Side-chain replacements in a nanobody against an Orrella DUF1840 protein

The target was a DUF1840 domain-containing protein from Orrella, possibly just one domain of it. Its site combined methionine-rich strands with neighboring helices and loops bearing charged and polar side chains.

Target sequence: MLVTFSSKADMDVMMMEKDARQVLTAAGKITGPEIPERGVFTVEQIDEALHSLQLAIGQESASMDRHPDDQDEDEDDRKPKTKEVVLLAQRASPLMQMMRKSKQANAPVMWETGSGW

Starting nanobody: QVQLVESGGGLVQAGGSLRLSCAASGAVLRILFMTWFRQAPGKEREFVAAVDLTDDSTTYLPSVKGRFTISRDNAKNTVYLQMSSLKPEDTAVYYCGGLILLRGRSGVAYFYWGQGTQVTVSS

In silico complex, binder last:
Amino acid sequence: MLVTFSSKADMDVMMMEKDARQVLTAAGKITGPEIPERGVFTVEQIDEALHSLQLAIGQESASMDRHPDDQDEDEDDRKPKTKEVVLLAQRASPLMQMMRKSKQANAPVMWETGSGW
Amino acid sequence: QVQLVESGGGLVQAGGSLRLSCAASGAVLRILFMTWFRQAPGKEREFVAAVDLTDDSTTYLPSVKGRFTISRDNAKNTVYLQMSSLKPEDTAVYYCGGLILLRGRSGVAYFYWGQGTQVTVSS
């Protein structure tokens, strides 16, 4: 199932439900596993949502890319990575751009889940 | 700048096959996610298929499952939609959209839409 984000200030952005769940949670918009079928970031909510996303992105980057200095890094990295790692920053970047444009245009950002196809 | 360009549409008889392409050009480092939608005259747009290129997971509209297949060529930054056993109800403009990781700024990805390609299936 896909989730569509829309704003009159930008072109639509789509995510698979699993990615939208991660992004909406990081933006402070949901707390459980359920995504409301429709929702909105009002113009007044955009700055807080962006701030929450930026904090979550910073926390993920710190935990994935760095350990404290001299932390154990001895696992042999000749092995291929298990899967291509896609960071929250990469998943959320298009929505964050939409939010910035929408704030500048004084427009809300909305989402809608796909029909149950 | 990055662009998505659909191609491979055209006129085909019922029961025939077409392969649509969605090519990403410009400062593309990697395609992370790709989706196909279609819109027929007088109808709402309709999801067709999607692939997460990081883990190869795919999702298809039930009415096309088993007839349509997404594949990719990472070297060409291209995703394909192989359409088989085409029916008149598959007639529509097909659009691709995708999450594209850009060169030059590590960690930056954007979502792009193509312009669409017409598929017409005659009975």

All structures and outcomes here came from a prediction model, so real binding may differ. Numbering is sequential along each chain, not an antibody scheme. Every replacement was in the nanobody, and each mutant was compared with the parent, the best design up to then.

The first mutant changed aspartate 55 to glycine in CDR2, and the predicted effect was strongly negative. Asp55 had formed a salt bridge with target Lys18. Glycine removed the charge and probably loosened the loop, and the model could no longer place the nanobody reliably.

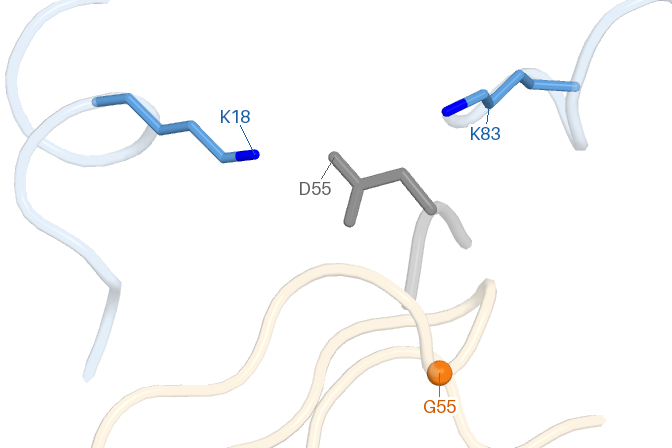
Aspartate 55 to glycine, laid onto the parent's pose near target Lys18 and Lys83, with the old side chain gray, the new one orange and target residues blue. Throughout, dashed lines are the polar contacts of just the one model drawn; the description keeps to bonds found in a majority of the models.

Leucine 99 to threonine with leucine 101 to isoleucine, both in CDR3, was computed to be favorable. Leu99 had rested against target Arg91 and Pro94, whereas the smaller Thr99 only grazed Met14 and Pro94. Ile101 kept the contact with target Gln90, and the backbone of nanobody Ala109 gained a hydrogen bond to target Ser93. The loop may have settled better, though neither replacement could be credited alone. This mutant became the parent.

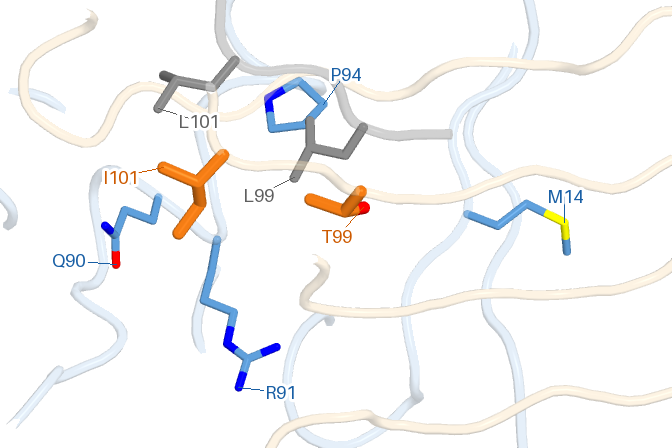
Leucine 99 to threonine and leucine 101 to isoleucine, with target Met14, Gln90, Arg91 and Pro94.

Phenylalanine 111 to tryptophan in CDR3 scored about level with the parent. The larger ring still covered target Val13 and Met14 but lost Pro94. New contacts elsewhere, including a backbone hydrogen bond from nanobody Ser106 to target Gln90, may have compensated.

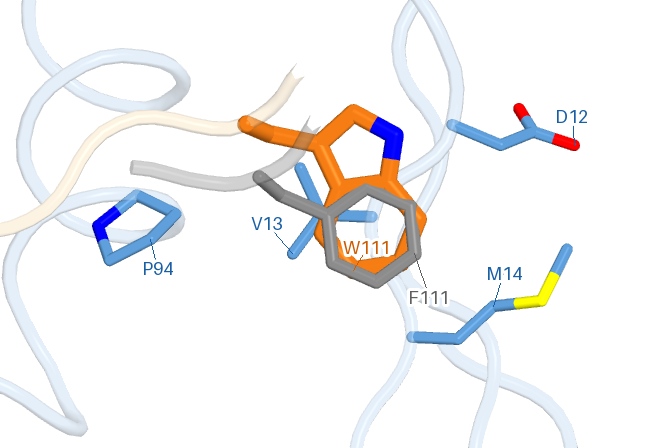
Phenylalanine 111 to tryptophan, with target Asp12, Val13, Met14 and Pro94.

Glycine 104 to valine, also in CDR3, had a neutral predicted effect. Gly104 had only brushed target Asp74, and valine found no lasting partner, suggesting a peripheral position.

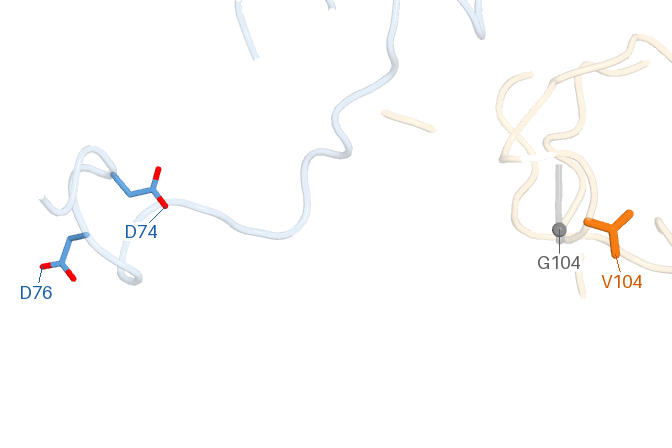
Glycine 104 to valine, with target Asp74 and Asp76.

Aspartate 52 to asparagine in CDR2 left predicted binding about the same. The amide kept the contact with target Met16, while giving up both a salt bridge to Lys18 and an awkward proximity to the negative Asp19. Lost attraction and relieved repulsion plausibly canceled.

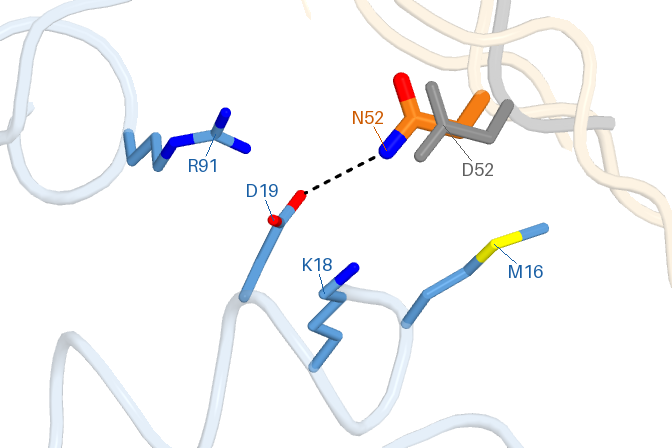
Aspartate 52 to asparagine, with target Met16, Lys18, Asp19 and Arg91.

Leucine 29 to glutamine in CDR1, combined with aspartate 55 to threonine, made a mutant far less likely to bind, by the model. No dependable pose emerged. Leu29 had no regular target partner, and threonine could not reproduce the salt bridge to target Lys18. That loss echoed the first mutant, but either replacement could have contributed.

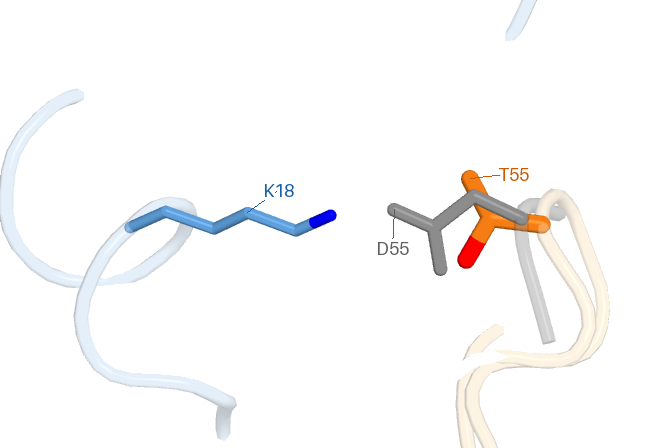
Aspartate 55 to threonine, laid onto the parent's pose beside target Lys18.

Aspartate 52 to glutamate with phenylalanine 111 to leucine was inferior by the score. The longer acid traded its salt bridge with target Lys18 for one with Arg91 and stayed near Asp19. Leu111 held target Val13 but not Met14 or Pro94, and nanobody Tyr110 lost target Gln97. Thinner hydrophobic coverage was a possible cause, although the replacements were not separated.

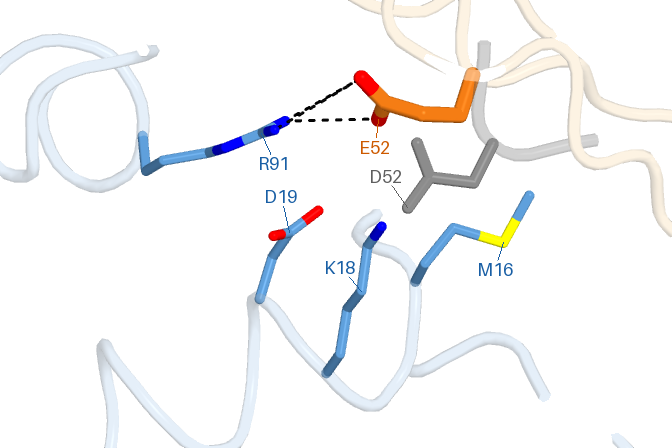
Aspartate 52 to glutamate, with target Met16, Lys18, Asp19 and Arg91.

Threonine 99 to glycine was computed to be highly unfavorable, and the binding pose became uncertain. Thr99 had made only light contact with target Met14 and Pro94, too little to explain this. Since leucine and threonine both supported a pose, a side chain here may have braced the base of CDR3.

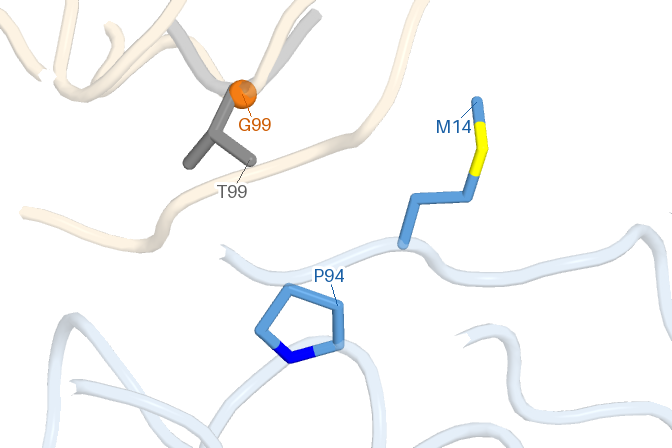
Threonine 99 to glycine, with target Met14 and Pro94.

With alanine 50 to methionine in CDR2 and tyrosine 110 to glutamate in CDR3, the nanobody was expected to be a much weaker binder. Met50 kept target Leu2 and added Met16, but nanobody Phe33 lost Leu2, perhaps through crowding. Glu110 only skimmed target Pro94 and Gln97, where the tyrosine had lain against Gln97. Either disturbance could have been responsible.

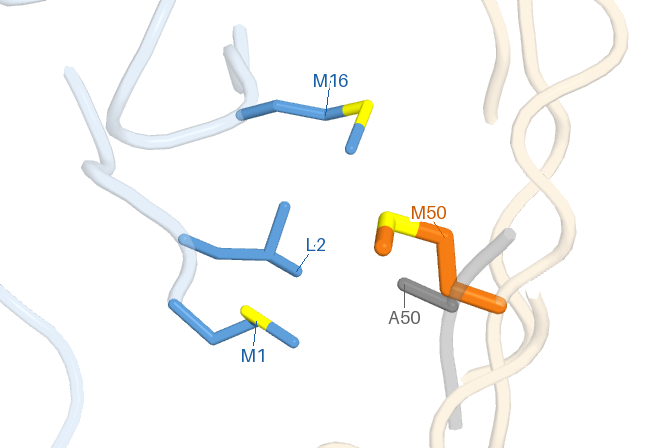
Alanine 50 to methionine, with target Met1, Leu2 and Met16.

Phenylalanine 33 to isoleucine in CDR1, together with threonine 54 to glutamate in CDR2, had a large negative predicted effect. Phe33 had spanned target Leu2, Met14 and Met16, while isoleucine reached only Met16. Glu54 exchanged contact with target Val86 for salt bridges to Lys18 and Arg91, but also approached Asp19. The new ion pairs did not rescue the combination.

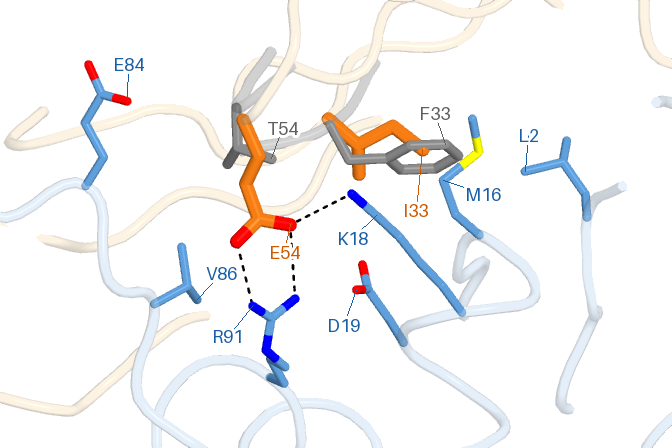
Threonine 54 to glutamate and phenylalanine 33 to isoleucine, with target Leu2, Met16, Lys18, Asp19, Glu84, Val86 and Arg91.

Serine 106 to asparagine in CDR3, paired with phenylalanine 111 to leucine, was far inferior by the score. Ser106 had no consistent partner, and asparagine merely grazed target Glu73. Leu111 left target Val13, Met14 and Pro94 for Met11. Both mutants containing Leu111 had now lost ground, which suggested a need for the aromatic ring without isolating it.

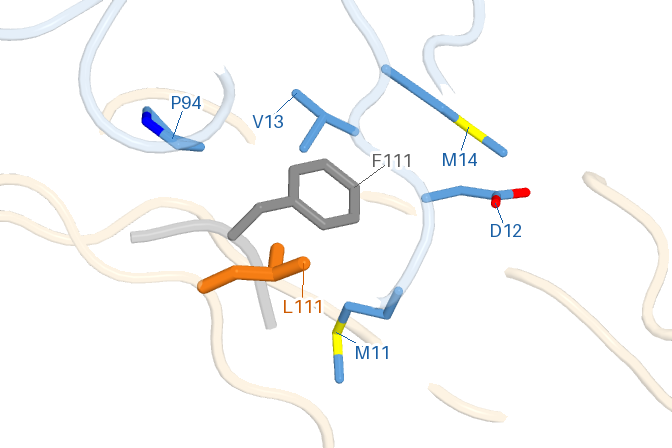
Phenylalanine 111 to leucine, with target Met11, Asp12, Val13, Met14 and Pro94.

Valine 108 to leucine in CDR3 was about as likely to bind as the parent, by the model. Valine had lightly touched target Ser93 and Gln97, and leucine brushed only Ser93. The extra carbon apparently found nothing to fill.

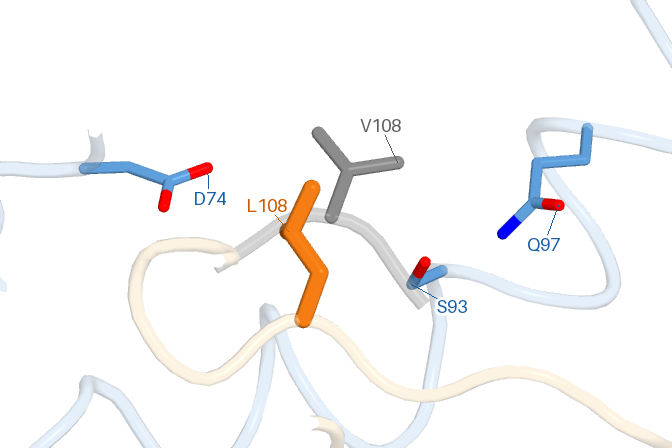
Valine 108 to leucine, with target Asp74, Ser93 and Gln97.

For leucine 29 to histidine, the predicted effect was sharply negative, with no trustworthy placement on the target. Leu29 had made no stable target contact, so the interface offered no explanation. It may have supported CDR1 from within, a job that polar histidine, and the earlier glutamine, would do poorly.

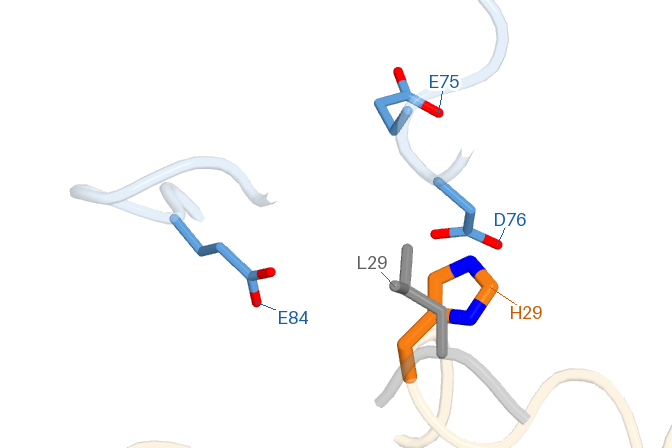
Leucine 29 to histidine, laid onto the parent's pose with target Glu75, Asp76 and Glu84.

Arginine 30 to phenylalanine in CDR1 made little difference to the score. Arg30 had formed a salt bridge with target Glu84 in the starting design, but in this parent it only skirted Glu84 and Val86. Phenylalanine made no lasting contact, and there seemed little to lose.

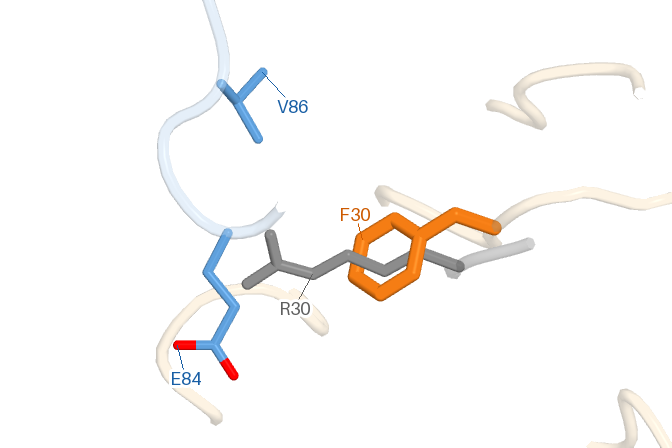
Arginine 30 to phenylalanine, with target Glu84 and Val86.

Phenylalanine 33 to valine was expected to be a far weaker binder. Valine gave up target Leu2 and Met14 and made only glancing contact with Met16, Asp19 and Arg91, while nanobody Phe111 lost target Pro94. This single replacement implicated the ring, whose broad face probably suited the flexible methionines beneath it.

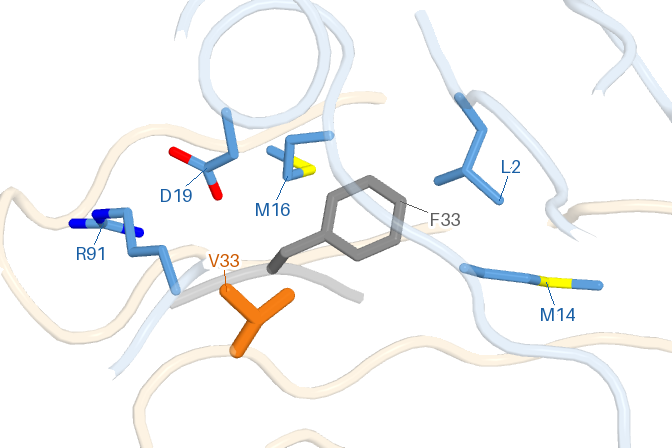
Phenylalanine 33 to valine, with target Leu2, Met14, Met16, Asp19 and Arg91.

Alanine 109 to glycine in CDR3 was computed to be highly favorable. The methyl group's contact with target Gln90 disappeared, but the backbone hydrogen bonds to Ser93 and Gln97 remained. The pose shifted: nanobody Leu32 and the Ser106 backbone engaged target Gln90, while nanobody Phe47 left target Trp117. These new contacts had also appeared in unimproved mutants, so the gain may have come from the overall seating, with glycine letting the loop fit the helix better. This mutant became the parent.

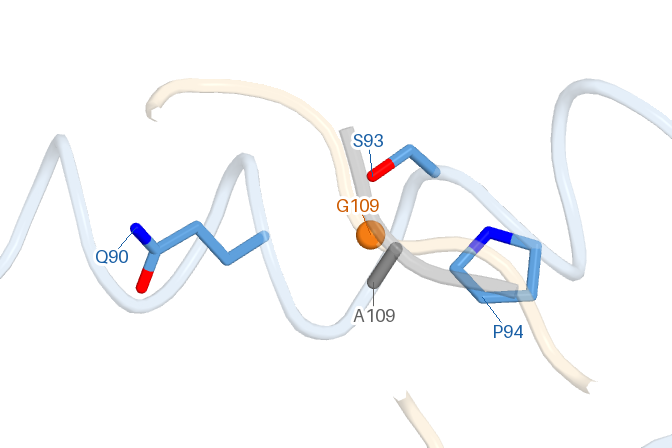
Alanine 109 to glycine, with target Gln90, Ser93 and Pro94.

Threonine 58 to phenylalanine in CDR2 was computed to be roughly neutral. Threonine had just reached target Met16, and the ring found no regular partner. Nanobody Phe47 regained target Trp117 without evident benefit.

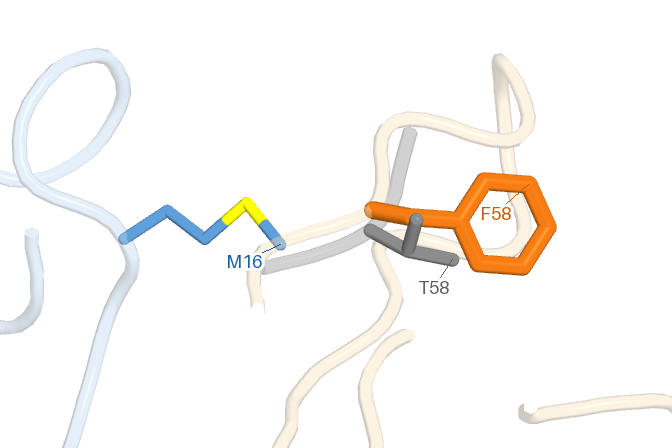
Threonine 58 to phenylalanine, with target Met16.

Phenylalanine 33 to proline left the nanobody much less likely to bind, by the model, and without a credible pose. In this parent the ring had covered target Leu2, Met14, Met15 and Met16. Proline, like valine and isoleucine, presumably could not span that surface, and it also restricts the backbone.

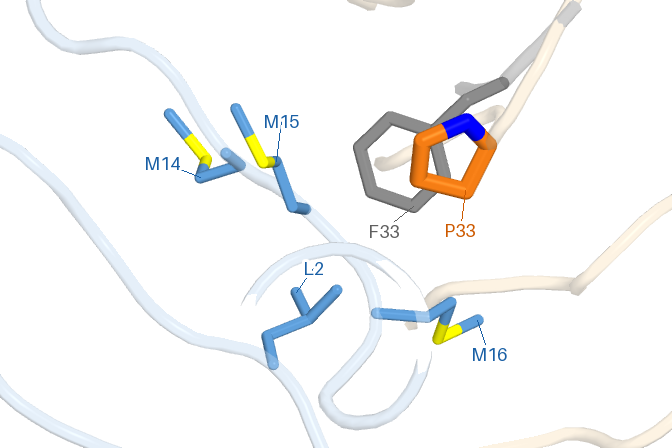
Phenylalanine 33 to proline, with target Leu2, Met14, Met15 and Met16.

The best design carried leucine 99 to threonine, leucine 101 to isoleucine and alanine 109 to glycine. It was far superior to the start by the score, with a confidently predicted interface.

Final nanobody: QVQLVESGGGLVQAGGSLRLSCAASGAVLRILFMTWFRQAPGKEREFVAAVDLTDDSTTYLPSVKGRFTISRDNAKNTVYLQMSSLKPEDTAVYYCGGTIILRGRSGVGYFYWGQGTQVTVSS

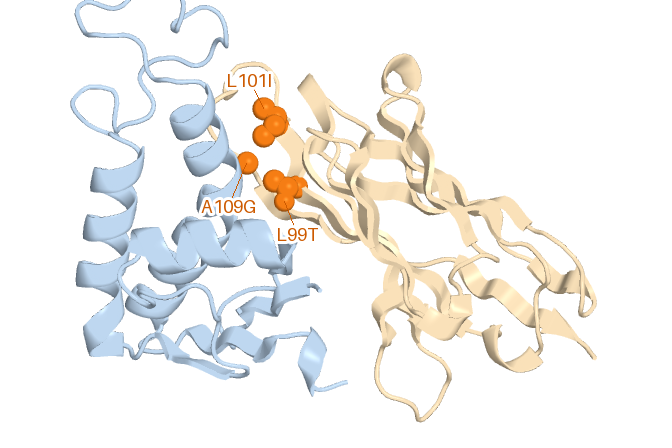
The final complex, with the target pale blue, the nanobody pale orange and side chains that differ from the start as orange spheres.

Overall, the predictions favored aromatic cover for the target's hydrophobic strands. Nanobody Phe33 lay over target Leu2 and Met14 through Met16, and phenylalanine or tryptophan at 111 covered Val13 and Met14. The untested framework residues Phe37, Phe47 and Trp113 completed that cover, with nanobody Arg45 pairing with target Asp12. Target Lys18 appeared to want an acid at nanobody position 55, whereas charge was optional at 52, near target Asp19.

Along the target helix bearing Gln90, Ser93 and Gln97, the model preferred a compact CDR3 making backbone hydrogen bonds, with glycine at 109, Thr99 and Ile101 as a pair, and Tyr110 retained. Extra bulk at nanobody positions 58, 104 and 108 brought no predicted gain, nor did an aromatic at 30. The predictions argued against smaller nonaromatic residues at 33, glycine at 55 or 99 and polar residues at 29, and, less directly, against leucine at 111.